Designing a minibinder against a Vibrio helix-turn-helix family protein

Target, a helix-turn-helix family protein from Vibrio (possibly a single domain): MDYVNMSIGSVLKDRRIELNVKQEDIAEQMKVTVQTVSKWERDITEPKANQVSKLSQILKISEKEICQGTIDKSDINDQEFIRRVGVLMKHVPHIEMLYGMHEYIPDQEGFLNMLAEASEFPYELFEQGRIESSKEQLEWAENGQIQFKDENTKTLFIEHHKRIVEGKKIK

Starting binder: SMSIKEVLVDAIDTVLSGELNKETLLEFIDDLKEHPEYADAVEELEEIAEFMPPDMEKKVIIIITMVSFRYLRRKQ

Here is the predicted structure of the unmutated complex.
């Protein structure tokens, strides 16, 4: 009986070839890049536990055959979902995330006041951020970087952001 | 149809894989429309898709994050 040393990558590759499936097809089904699949098959990176479960279904082999002792039961659990949300949040500066979130709070002004009182960032910093954001919107509109369906929509957009930059409230 | 969790996971993975564009944003909008409790988010995402401003990815991330927190809060 010959002992065979198997790796996660070799099992994934061998089974894919047995099924006559291309790396591109796995990448599409897994919602990852072809480069990601190639890295898995070459043991450069390892698929996450939930990805092993999905690969098991796609490649029609057991999770044990893919990863010895790796436990991911099937669905993304809430802990992994929260972790992915946390990774996503790192793509936006914290102050901008907090400011954006106030739009979804019933008492928007109360939220901003409590945040200003509780944080090291004064309320003026939020107002300054809002003004700077509107300046960017005006620059993008002027440079043609925003798609407008007609000239009236563009005019209203510009008037709105000009009022914010000038410190006037929109009614 | 997709559950709200599946819609959110798909949207998060689309952004993290660098595959967010107008087409994938419209797909996310269509999927999210099946969940009327997020109609406010759908309305904002539709505006983003209409204008495609240079900071659209940031705006989409904020909306996904907020919808995700609302989903998690409702599960408690």
């Amino acid at each position: 009986m010959d002992y065979v040393n198997m790796s996660i990558g070799s099992v994934l590759k061998d089974r894919r070839i047995e099924l006559n499936v291309k790396q591109e097809d796995i990448a599409e089904q897994m919602k990852v890049t072809v480069q990601t699949v190639s890295k898995w098959e070459r043991d450069i990176t390892e698929p996450k536990a939930n990805q092993v479960s999905k690969l098991s279904q796609i490649l029609k082999i057991s999770e044990k055959e893919i990863c010895q002792g790796t436990i991911d039961k099937s669905d993304i659990n809430d802990q992994e979902f929260i972790r992915r949300v946390g990774v996503l949040m790192k793509h936006v500066p914290h102050i901008e995330m907090l400011y954006g979130m106030h739009e979804y709070i019933p008492d928007q002004e109360g939220f901003l006041n409590m945040l200003a009182e509780a944080s090291e960032f004064p309320y003026e910093l939020f107002e300054q951020g809002r003004i700077e954001s509107s300046k960017e919107q005006l620059e993008w509109a002027e440079n043609g970087q925003i798609q407008f369906k007609d000239e009236n929509t563009k005019t209203l957009f510009i008037e709105h952001h000009k009022r914010i930059v000038e410190g006037k409230k929109i009614k | 149809s997709m559950s709200i969790k599946e819609v959110l996971v798909d949207a998060i993975d689309t952004v993290l894989s660098g595959e967010l564009n107008k087409e994938t944003l419209l797909e996310f909008i269509d999927d999210l429309k099946e969940h009327p409790e997020y109609a406010d988010a759908v309305e904002e995402l539709e505006e983003i898709a209409e204008f495609m401003p240079p900071d659209m990815e940031k705006k989409v991330i904020i909306i996904i994050t907020m919808v995700s927190f609302r989903y998690l809060r409702r599960k408690q």

All structures and binding effects described here come from computation, not from measurement.

The first variant carries Asp13Tyr, in helix 1 of the binder, where the aspartate forms a salt bridge with target Arg84. Introduce this substitution and what you get is an improvement in predicted binding. Tyr13 hydrogen-bonds to target Asp14 and rests against both Asp14 and Ile17, while binder Lys5 and Ser17 gain packing with target Ile76 and Ile17, respectively. A ring tipped with a hydroxyl probably suits this partly polar, partly greasy patch. This variant becomes the working design.

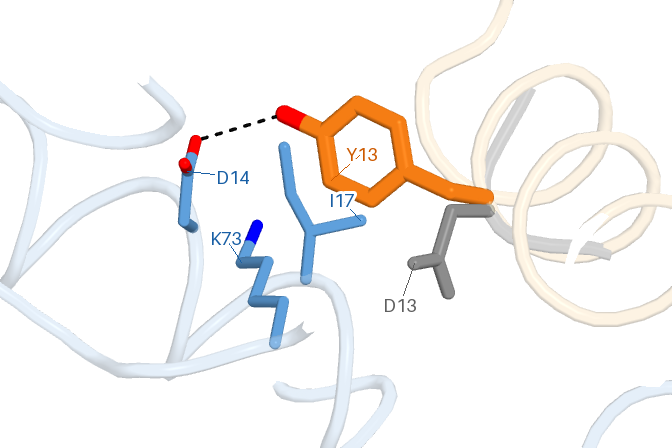
Asp13Tyr, with the old side chain in gray, the new one in orange, and target Asp14, Ile17 and Lys73 in blue. In every panel, a dashed line is a polar contact in that particular model; the text goes by what most predictions agree on, which may be fewer bonds.

Lys5Glu changes a helix 1 lysine that pairs with target Asp78, hydrogen-bonds to the backbone of Ile76 and lies against Ile76 and Phe81. From what the model says, it likely diminishes binding greatly. No reliable bound arrangement emerges. A plausible reason is that glutamate repels Asp78 and cannot donate the hydrogen bond. Lys5 stays.

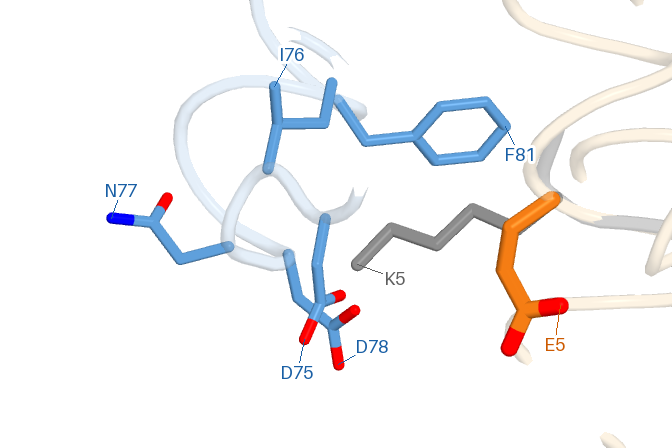
Lys5Glu, with target Ile76, Asp78 and Phe81.

Glu47Gln removes a charge from helix 3, at a position with no consistent target contact. With this substitution, the modelled complex stays about as strong as before. Glutamine finds no steady partner either, which probably explains the indifference. The working design keeps Glu47.

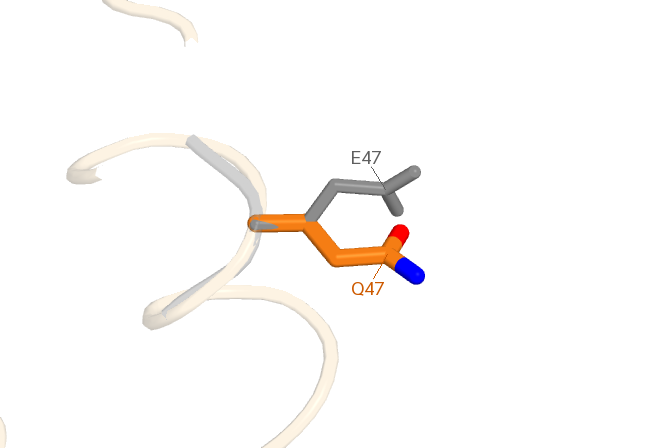
Glu47Gln, with no target residue near enough to draw.

Ile62Trp enlarges a helix 4 residue that sits against target Met97 and Gly100. On evaluation, this binder is predicted to bind more weakly than the working design. Tryptophan keeps both contacts and also reaches target Tyr104, so touching more does not guarantee a better fit. Its rigid ring may be awkward to seat against the target helix. Ile62 is retained.

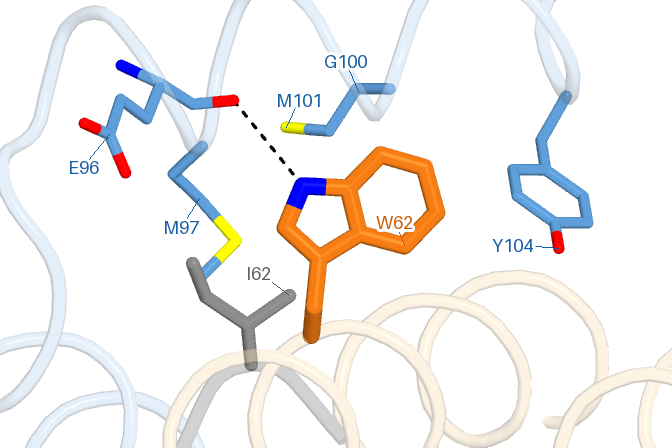
Ile62Trp, with target Met97, Gly100 and Tyr104.

Ser68Val replaces a small helix 4 residue nestled against target Phe81 and Val85. Introduce it and you get a decline in predicted binding. Valine touches only Val85. Binder Ile12, Phe69 and Leu72 lose their respective contacts with target Val85, Met89 and Phe81, although binder Glu44 gains target Tyr104 and Leu72 gains target Asp78. The branched side chain may nudge closely fitted helices out of position, so serine stays.

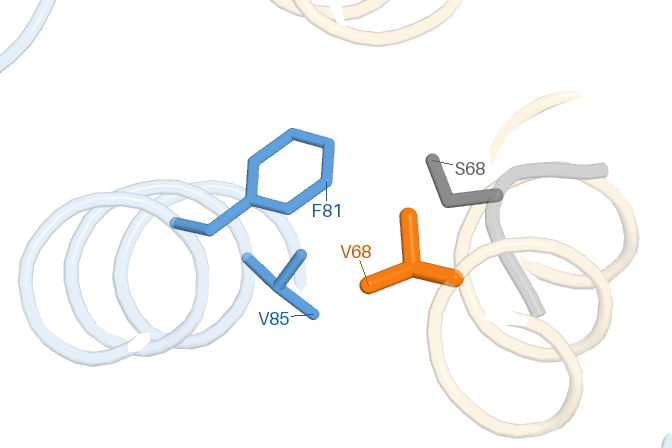
Ser68Val, with target Phe81 and Val85.

Ile61Glu alters a helix 4 residue in contact with target Leu88 and Val92. According to the model, binding likely falls sharply. The binder can no longer be placed with confidence, presumably because burying a charge against these hydrophobic residues is costly. The substitution is dropped.

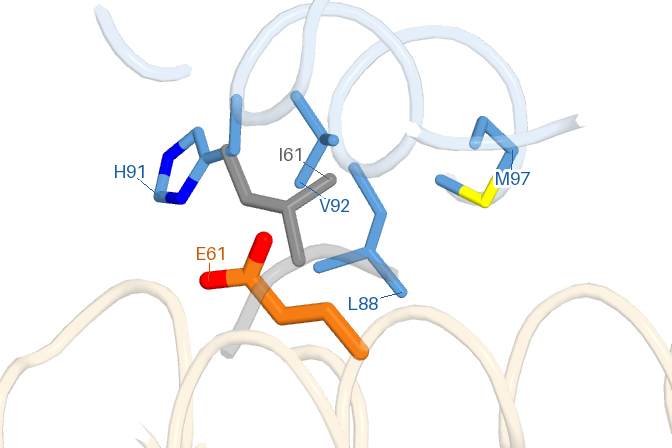
Ile61Glu, with target Leu88, His91 and Val92.

Lys75Tyr, near the end of helix 4, replaces a salt-bridge partner of target Asp78. After this change, the predicted complex holds about as well as before. Tyrosine only grazes Asp78, which suggests that this bridge contributes little. Lys75 remains in the working design.

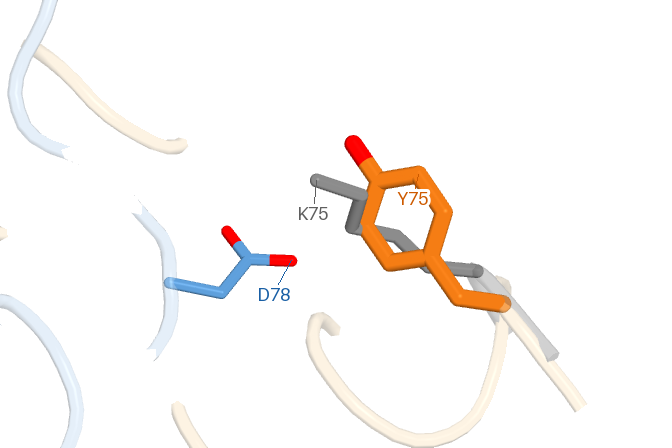
Lys75Tyr, with target Asp78.

Ile64Tyr changes a helix 4 residue that leans on target Leu88. Once evaluated, this binder is expected to bind far more weakly than the working design. There is no trustworthy structure to inspect, but the longer ring and its hydroxyl may not fit where isoleucine does. Ile64 is kept.

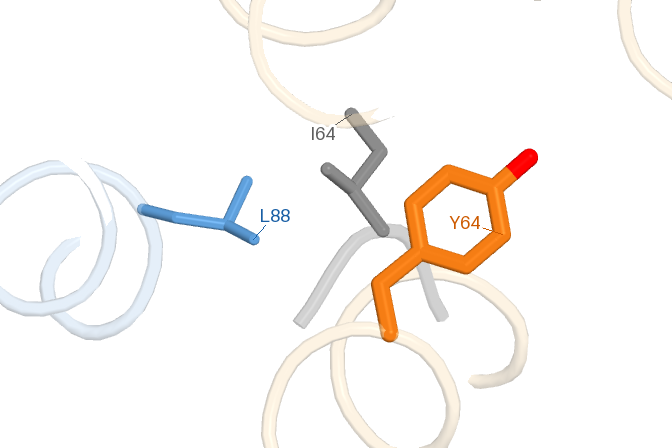
Ile64Tyr, with target Leu88.

Tyr13Ile revisits helix 1, where the tyrosine engages target Asp14 and Ile17. Put isoleucine here and the result is a decline in computed binding. It merely brushes target Lys13, Asp14, Lys73 and Arg84, and binder Ser17 loses touch with target Ile17. Hydrophobicity alone seems insufficient without tyrosine's reach or hydrogen bond. Tyr13 is carried forward.

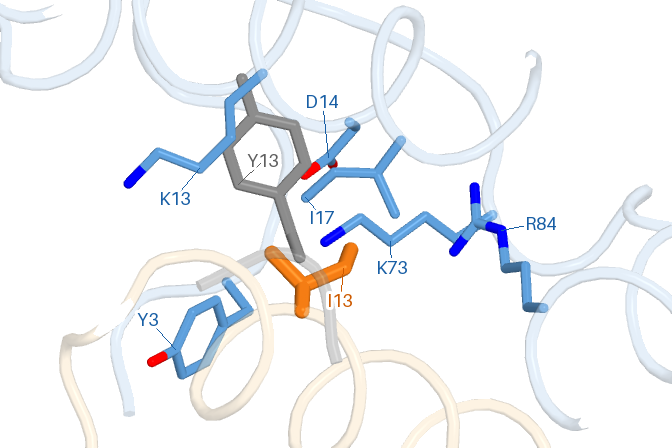
Tyr13Ile, with target Lys13, Asp14, Ile17, Lys73 and Arg84.

Lys58Met replaces a helix 4 lysine that lies along target Val92 and Glu96 and forms a salt bridge with the latter. The model indicates that this likely diminishes binding. Methionine preserves the packing but not the bridge. Farther away, binder Lys5 loses its packing with target Ile76, as do Tyr13 and Ser17 with target Ile17. The positive charge probably matters here, and Lys58 stays.

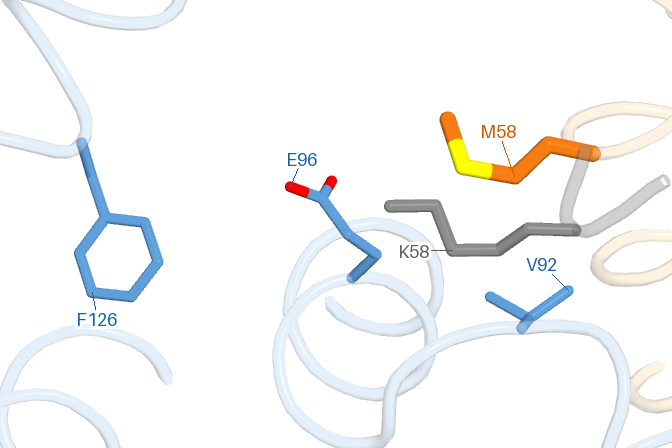
Lys58Met, with target Val92 and Glu96.

Ile61Phe puts an aromatic ring in helix 4 where isoleucine meets target Leu88 and Val92. Owing to this substitution, the modelled complex weakens severely, and no dependable binding geometry is found. Since glutamate and phenylalanine both fare badly, the site appears to select for size and shape as well as hydrophobicity. The working design is unchanged.

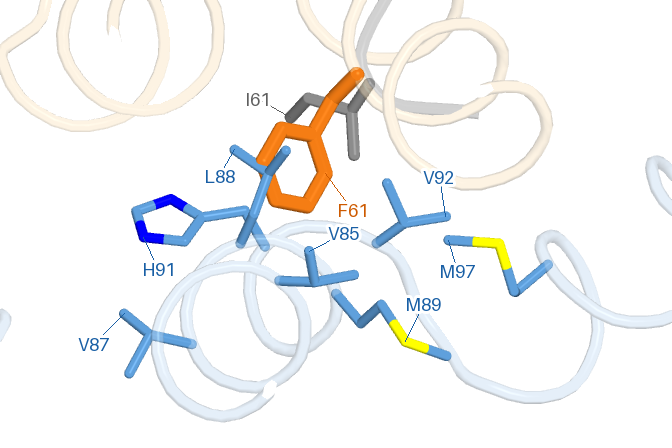
Ile61Phe, with target Leu88, His91, Val92 and Met97.

Phe51Lys lies in helix 3. The phenylalanine has no stable target contact in the working design, although in the starting complex it touches target Ile146, Phe148 and Thr153 and shares a backbone hydrogen bond with Gln147. On evaluation, this binder is predicted to bind more strongly than the working design. Lys51 settles against target Ile146, Phe148 and Phe157 and restores the bond with Gln147, while binder Glu50 gains a hydrogen bond to the backbone of target Lys149. Lysine's flexible hydrocarbon stem may supply packing while letting the backbones meet. The working design now carries Tyr13 and Lys51.

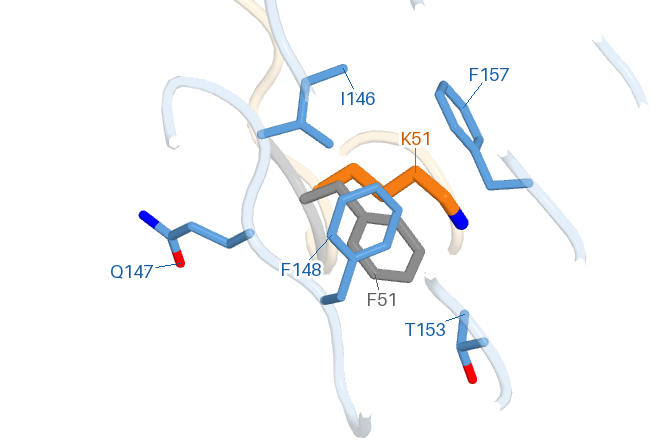
Phe51Lys, with target Ile146, Gln147, Phe148 and Phe157.

Ser68Asn returns to the helix 4 serine beside target Phe81 and Val85. Introduce asparagine and what you get is a steep decline in predicted binding, with no convincing placement of the binder. Both valine and asparagine are larger than serine, so space is probably limiting, and burying a polar amide may add a further cost. Ser68 is retained.

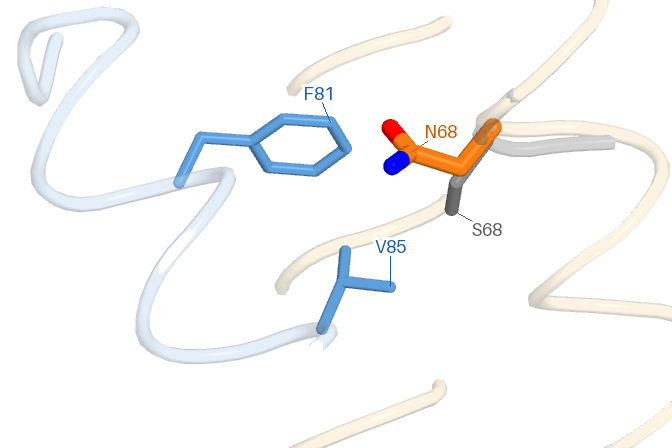
Ser68Asn, with target Phe81 and Val85.

Lys75Gln neutralizes the helix 4 lysine paired with target Asp78. From what the model says, this likely has little or no effect on binding. Glutamine makes no lasting target contact. Together with the tyrosine variant, this suggests a dispensable salt bridge, perhaps because water competes for it at the helix end. The substitution is not adopted.

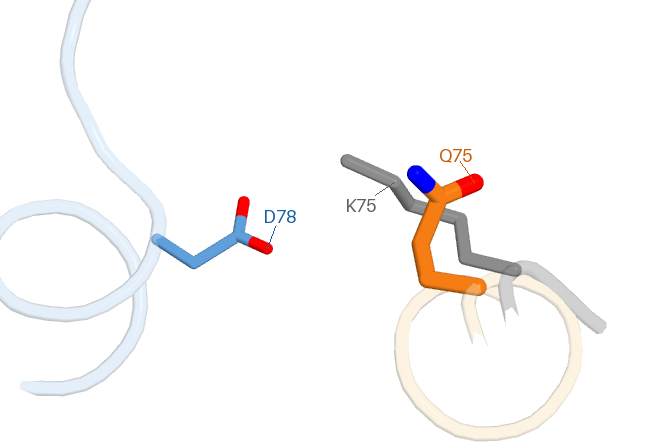
Lys75Gln, with target Asp78.

Met52Glu sits in the binder loop after helix 3, where methionine only skims target Gln145 and Gln147. Owing to this substitution, the predicted complex strengthens. Glutamate touches the same residues just as lightly. Elsewhere, binder Met66 gains contact with target Ile105, and binder Glu50 loses its hydrogen bond to target Lys149. These contacts do not clearly explain the gain. Glu52 joins the working design.

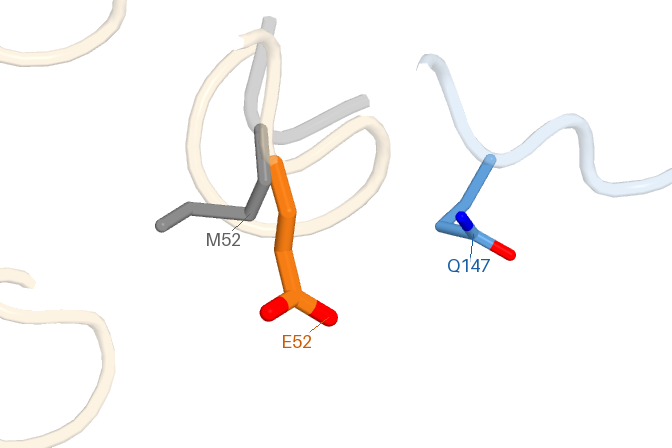
Met52Glu, with target Gln147.

The best design overall combines Asp13Tyr, Phe51Lys and Met52Glu. Its interface is modelled with confidence, and it is predicted to bind far better than the starting binder.

Final binder: SMSIKEVLVDAIYTVLSGELNKETLLEFIDDLKEHPEYADAVEELEEIAEKEPPDMEKKVIIIITMVSFRYLRRKQ

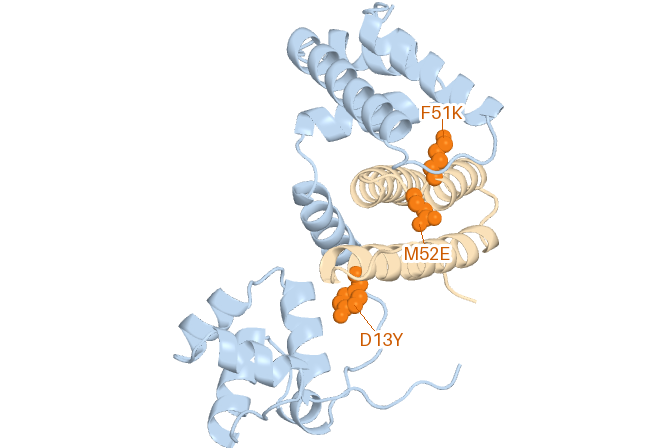
The whole final complex, with the target in pale blue, the binder in pale orange, and the side chains from Asp13Tyr, Phe51Lys and Met52Glu as orange spheres.

For this target, the predictions favor a closely fitted, mostly hydrophobic face on binder helices 1 and 4. Binder Leu8, Val9, Ile12, Val15 and Leu16 cover the target surface around Phe81, Val85 and Leu88, while binder Thr65, Met66 and Phe69 cover the region around target Met89 and Met101, though none of these is varied here. Among the tested positions, 61, 62 and 64 favor isoleucine, and 68 favors the small serine.

Around that core, the predictions favor lysine at binder positions 5 and 58, facing target Asp78 and Glu96, and a tyrosine at 13 that reaches target Asp14 and Ile17. They also favor Lys51 and Glu52 beside the target loop containing Gln147. Binder positions 47 and 75 tolerate the substitutions tried. The changes they weigh against are aromatic bulk at 61, 62 or 64, a larger residue at 68, negative charge at 5 or 61, isoleucine in place of Tyr13, and loss of the positive charge at 58.